The target was an FtsK gamma domain-containing protein from the Telluria group: MNSDEAGIPSDAVGQNTFSDALLAQAMSFVRLLEHAEGGLISSPETVLQIRFGFSLARSLALAKRLERLGCWSIYIDKDGLRQAQVLCP

The starting binder was a nanobody (VHH): QVQLQESGGGLVQAGGSLRLSCAASGNISRFGLMGWYRQAPGKEREFVAAITRSGITEYADSVKGRFTISRDNAKNTVYLQMNSLKPEDTAVYYCASGLFKYWGQGTQVTVSS

The site lay mainly on the target's helices, which supplied nonpolar F29, L32, A36, V47 and I50 alongside polar Q25, H35, E37 and R51. Binder residues are numbered sequentially, without an antibody numbering scheme. In the starting complex, L33 of CDR1 and T52 and I56 of CDR2 gathered around target L32, while L99 and F100 of CDR3 met target V47 and its neighbors. Framework residues contributed too: Y37 and W103 lay against target I50, F47 lay against target R51, and D61 formed a hydrogen bond with target Q25.

Every structure, gain, loss and neutral result here was calculated rather than measured. Each candidate was built from the incumbent, the best design up to that point, and compared with it.

## Candidate 1: L33Y and L99V

Binder L33 rested on target L32 and A36, and binder L99 on target E37 and V47. Replacing them with tyrosine and valine gave a large predicted loss, and the starting design remained the incumbent. No reliable binding pose emerged. Tyrosine may have crowded the helix, or valine may have fallen short, but the two effects could not be separated.

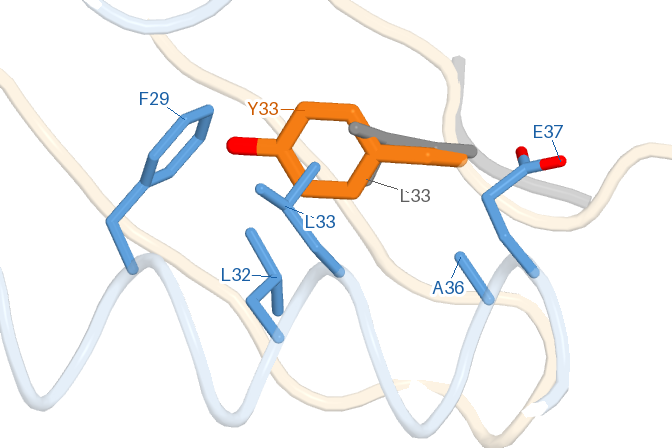
L33Y near target L32 and A36, with the variant laid onto the earlier pose, the old side chain in gray, the new one in orange and target residues in blue. Each close-up shows one of several predicted models, with close polar atoms joined by dashes; the discussion ignores those that don't recur across predictions.

## Candidate 2: F100W

This swap enlarged the CDR3 ring that lay against target F29, V47 and I50. Predicted affinity decreased, and the swap was dropped. Tryptophan touched the same three residues, so its extra bulk found no new partner, although the contacts did not explain why it fared worse.

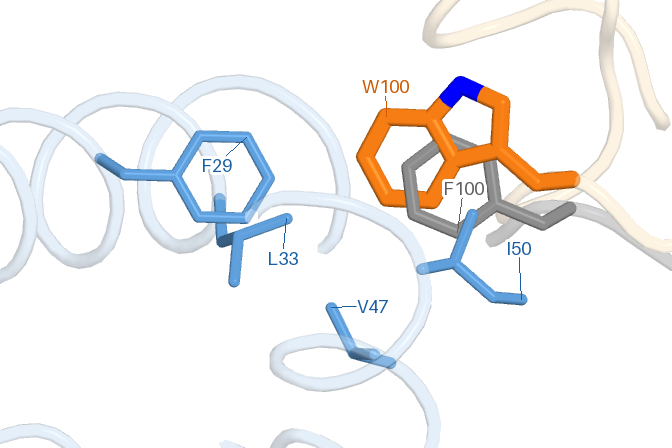
F100W with target F29, L33, V47 and I50.

## Candidate 3: G32S and L33F

Both swaps fell in CDR1, where G32 grazed target A36 and E37, and L33 sat against target L32 and A36. The calculation strongly disfavored the pair, leaving the incumbent in place. The complex could not be modelled with confidence. As in candidate 1, a ring had replaced binder L33, which suggested limited room there, though each ring came with a second swap.

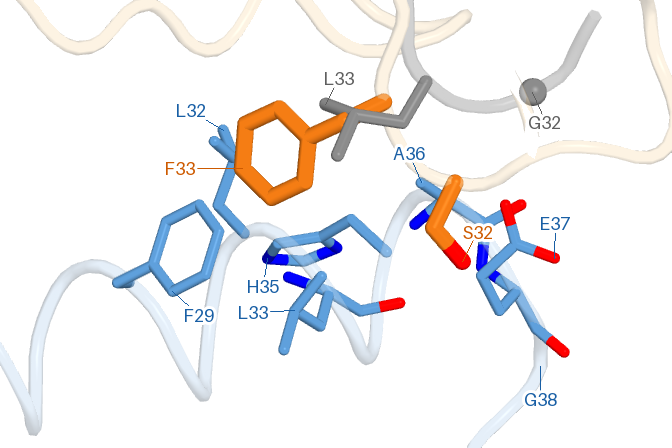
G32S and L33F laid onto the earlier pose, near target L32, H35, A36 and E37.

## Candidate 4: G32N

Binder G32, which has no side chain, made only glancing contact with target A36 and E37. With asparagine there, predicted affinity increased, and this candidate became the incumbent.

N32 settled against target A36. Elsewhere, binder Y37 gained a hydrogen bond to the backbone of target I50, while binder F100 lost contact with target V47. A compact side chain probably filled a little empty space and shifted how the binder sat.

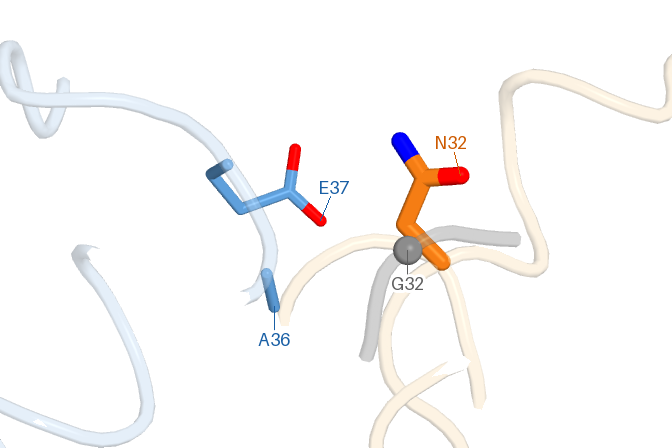
G32N beside target A36 and E37.

## Candidate 5: I56L and F100W

In CDR2, I56 lay against target L32 and H35, while F100 now touched target F29 and I50. Changing them to leucine and tryptophan was computed to be unfavorable, and the G32N design stayed ahead. Both new side chains kept their predecessors' partners, so the contacts offered no explanation.

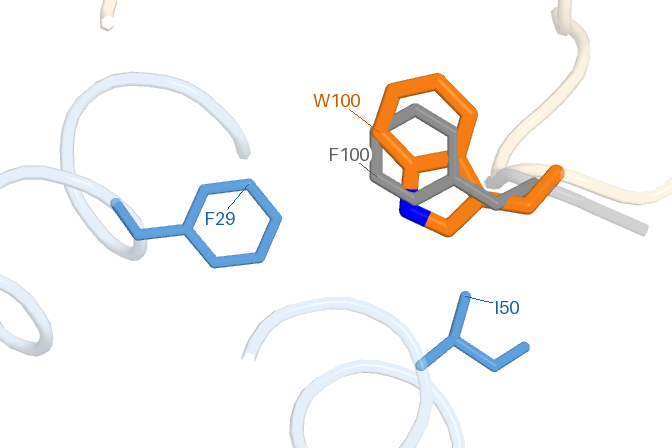
F100W with target F29 and I50.

## Candidate 6: I56V and L99A

These swaps shortened binder I56, which met target L32 and H35, and binder L99, which met target E37. The result was a large predicted loss, and neither was kept. V56 retained L32 but no longer reached H35, and A99 only brushed E37. Less buried surface was a likely cause, with each swap's share unknown.

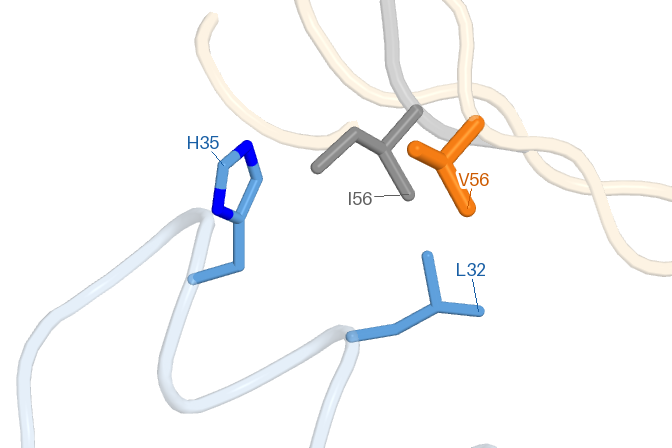
I56V beside target L32 and H35.

## Candidate 7: F100W

Tryptophan was tried alone in the G32N incumbent, replacing the phenylalanine that touched target F29 and I50. Predicted affinity decreased sharply, and the swap was discarded.

W100 kept both partners and added target V47, but binder E58 lost its contact with target F29, and binder D61 lost its hydrogen bond to target Q25. In this setting, the larger ring may have tilted the binder, gaining one contact at the expense of others.

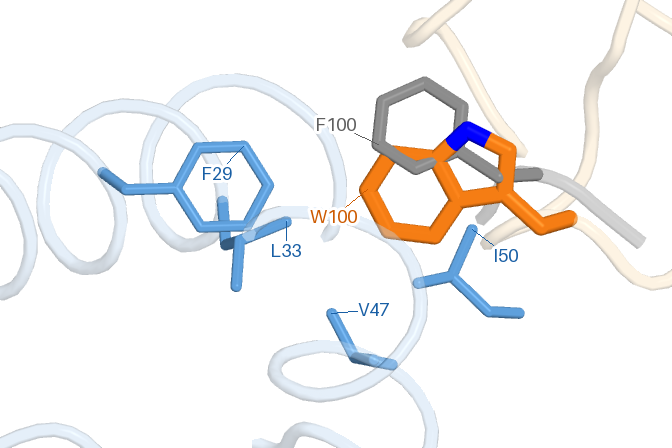
F100W among target F29, L33, V47 and I50.

## Candidate 8: I56V and Y59I

In CDR2, I56 contacted target L32 and H35, and Y59 skimmed target R51. The two swaps were predicted to be tolerated, with essentially no change, so the incumbent stood. V56 reached both partners this time, and I59 made no consistent target contact. The tyrosine therefore seemed dispensable. Valine's acceptability here also pointed to L99A as the likelier problem in candidate 6.

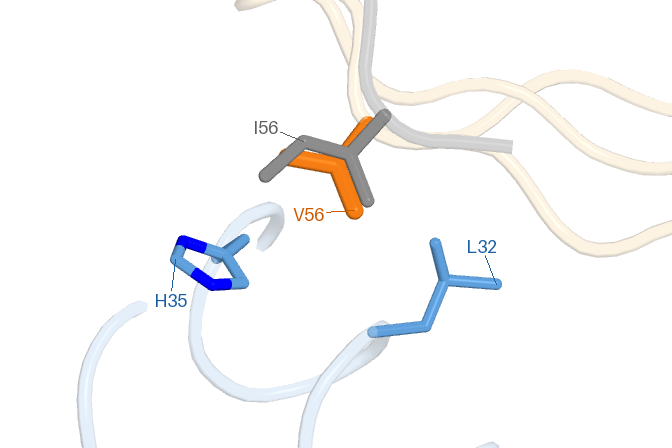
I56V with target L32 and H35.

## Candidate 9: L33I and L99F

Binder L33, on target L32 and A36, became its isomer isoleucine, and binder L99, on target E37, became phenylalanine. The combination was predicted to be severely damaging and was set aside. It yielded no dependable pose. Isoleucine branches closer to the backbone than leucine, and phenylalanine is bulkier, so either could have spoiled a close fit.

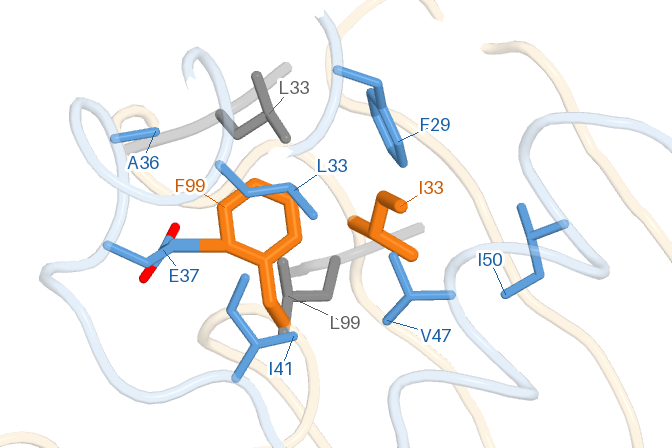
L33I and L99F near target F29, A36, E37, V47 and I50.

## Candidate 10: F100G

This swap removed the side chain that lay on target F29 and I50. It was computed to be highly unfavorable, and the incumbent was retained. G100 lost F29 and scarcely reached I50, and binder Y37 lost its hydrogen bond to the I50 backbone. Glycine probably left the nonpolar patch uncovered and may also have loosened CDR3.

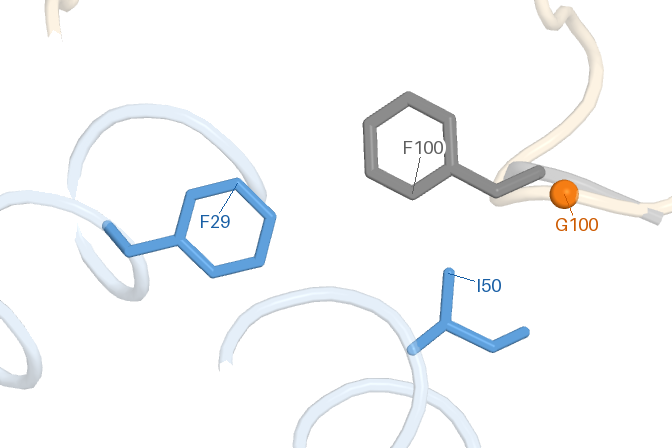
F100G with target F29 and I50.

## Candidate 11: N32L and Y59F

Binder N32 sat on target A36, and binder Y59 lightly touched target R51. Making both less polar brought a steep decrease in predicted affinity, so neither swap advanced. Binder L32 still met A36, and F59 still grazed R51, but the hydrogen bond from binder Y37 to target I50 disappeared. Because position 59 had accepted a more drastic change, N32L was the stronger suspect. Contact with A36 alone did not appear to be enough.

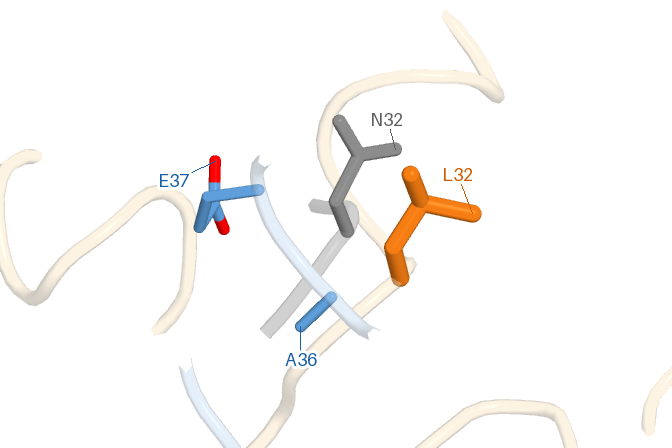
N32L beside target A36 and E37.

## Candidate 12: N32K

Lysine replaced the binder asparagine resting on target A36, close to acidic E37. The calculation disfavored it, and asparagine stayed. K32 made only slight contact with A36 and E37, and no salt bridge appeared. The long, flexible chain seemed to give up a snug fit without benefiting from the opposite charge nearby.

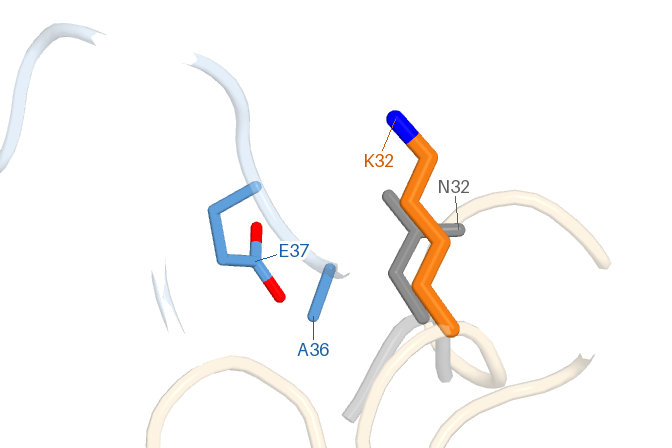
N32K near target A36 and E37.

## Candidate 13: N32D and L33E

Two acidic residues entered CDR1, where N32 touched target A36 and L33 touched target L32 and A36. A heavy predicted loss followed, and the incumbent was unchanged. No convincing pose was found. Burying charge against nonpolar side chains is costly, and target E37 may have repelled either carboxylate.

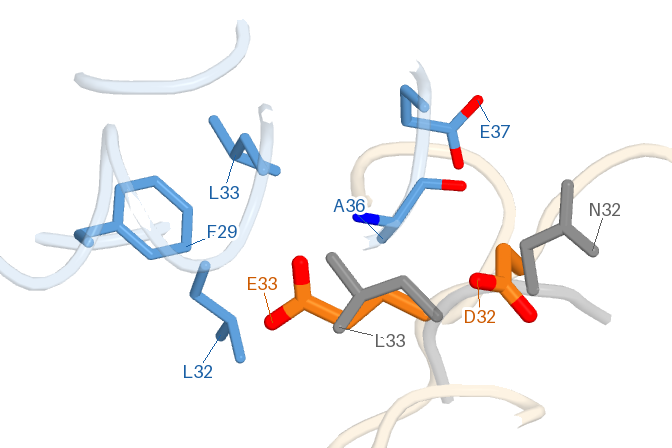
N32D and L33E near target L32, A36 and E37.

## Candidate 14: S54Y and F100L

In CDR2, S54 formed a hydrogen bond with target H35, while in CDR3, F100 covered target F29 and I50. Tyrosine and leucine at these positions were strongly disfavored by the calculation and were not adopted. Y54 lost the bond and merely grazed H35, and L100 kept only I50. Either change could have mattered, though the loss of F29 echoed F100G and suggested that position 100 needed a ring's reach.

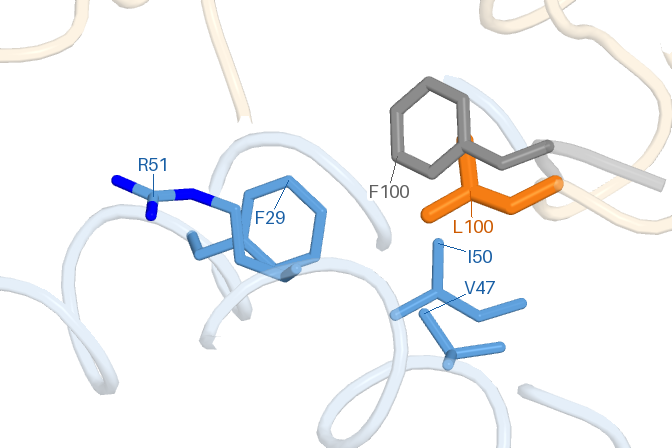
F100L with target F29, V47, I50 and R51.

## Candidate 15: E58F

E58 in CDR2 lay against target F29 and formed a salt bridge with target R51. Phenylalanine in its place was predicted to be very damaging, so glutamate was kept. The variant had no trustworthy pose. Since this swap stood alone, it marked position 58 as sensitive, probably because the ring could not supply the salt bridge, was too bulky, or both.

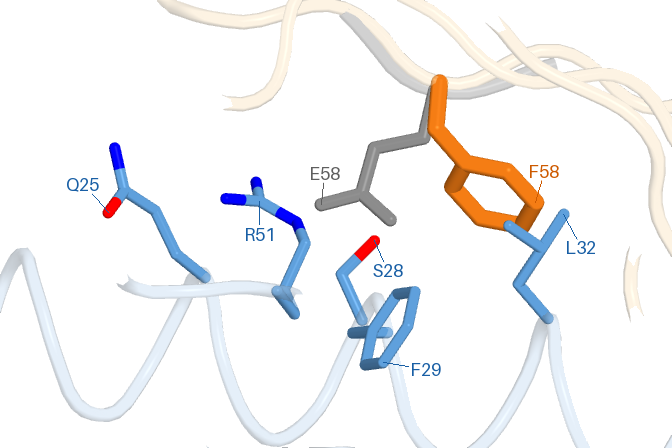
E58F laid onto the earlier pose, near target Q25, F29, L32 and R51.

## Candidate 16: S54G and I56L

Binder S54 was hydrogen-bonded to target H35, and binder I56 rested on target L32 and H35. Changing them to glycine and leucine was predicted to be advantageous, and both passed into a new incumbent alongside N32.

G54 hardly touched H35, but binder T52 gained a hydrogen bond to it, and L56 kept both partners. Glycine's backbone freedom and leucine's different branching may have let CDR2 settle more comfortably around the histidine. Neither swap was tested alone, so the credit belonged to the pair.

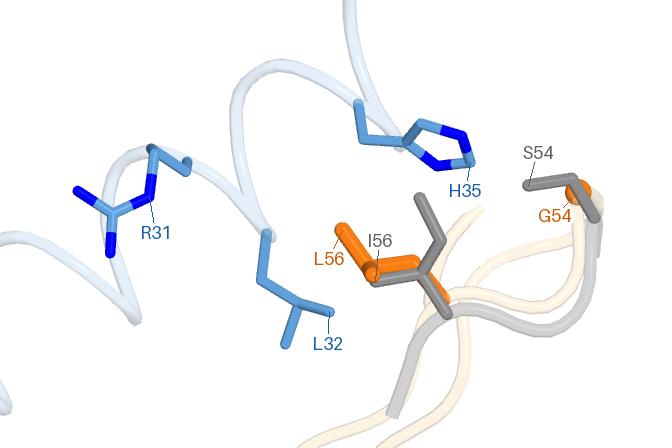
S54G and I56L near target R31, L32 and H35.

## Candidate 17: R30L and F100W

R30 in CDR1 had no persistent target contact, while F100 lay on target F29 and I50. With leucine and tryptophan in their places, predicted affinity increased, and this candidate became the incumbent.

L30 likewise made no steady contact. W100 added target V47, and binder Y37 gained contact with target R51. Unlike in candidate 7, binder E58 and D61 kept their partners. The altered CDR2 or R30L may have helped accommodate the larger ring, but the contacts did not show how, and the gain could not be assigned to tryptophan alone.

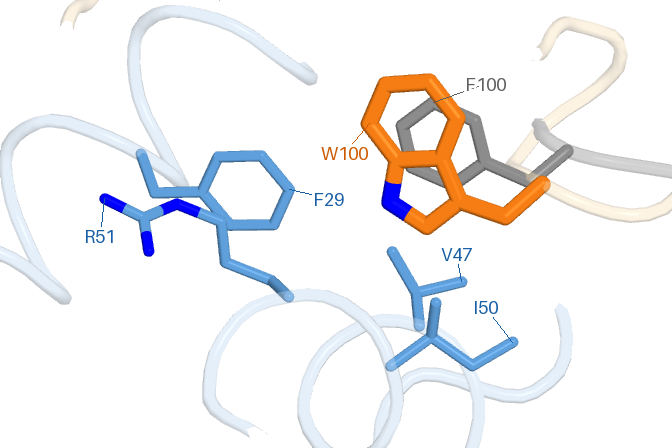
F100W with target F29, V47, I50 and R51.

## The resulting design

Candidate 17 was the best overall, carrying R30L, G32N, S54G, I56L and F100W. Its interface was modelled with confidence, and the calculation favored it over the starting design by a wide margin.

Its sequence was: QVQLQESGGGLVQAGGSLRLSCAASGNISLFNLMGWYRQAPGKEREFVAAITRGGLTEYADSVKGRFTISRDNAKNTVYLQMNSLKPEDTAVYYCASGLWKYWGQGTQVTVSS

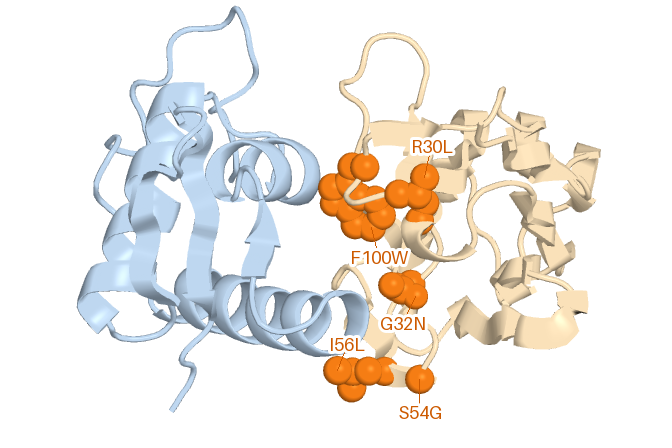
The whole final complex, with the target in pale blue, the binder in pale orange and the side chains that differ from the start as orange spheres.

## What the predictions favored

Around target L32, H35 and A36, the predictions favored compact side chains. Asparagine at binder position 32 did better than glycine or lysine. Leucine at 33 was never successfully replaced, though it was changed only in pairs. Position 56 accepted aliphatic residues, with leucine doing well alongside G54 and a hydrogen bond from T52 to target H35.

Over target F29, V47 and I50, they favored an aromatic residue at binder position 100, with leucine retained at 99. Phenylalanine was the dependable ring, since tryptophan was part of a gain only together with L30, G54 and L56. Binder E58 supplied a salt bridge to target R51, supported by framework Y37, F47, D61 and W103, whose importance was never tested by swaps.

The changes to avoid were those accompanying the large predicted losses: rings or an acid at binder position 33, a ring in place of E58, and smaller side chains at 99 or 100.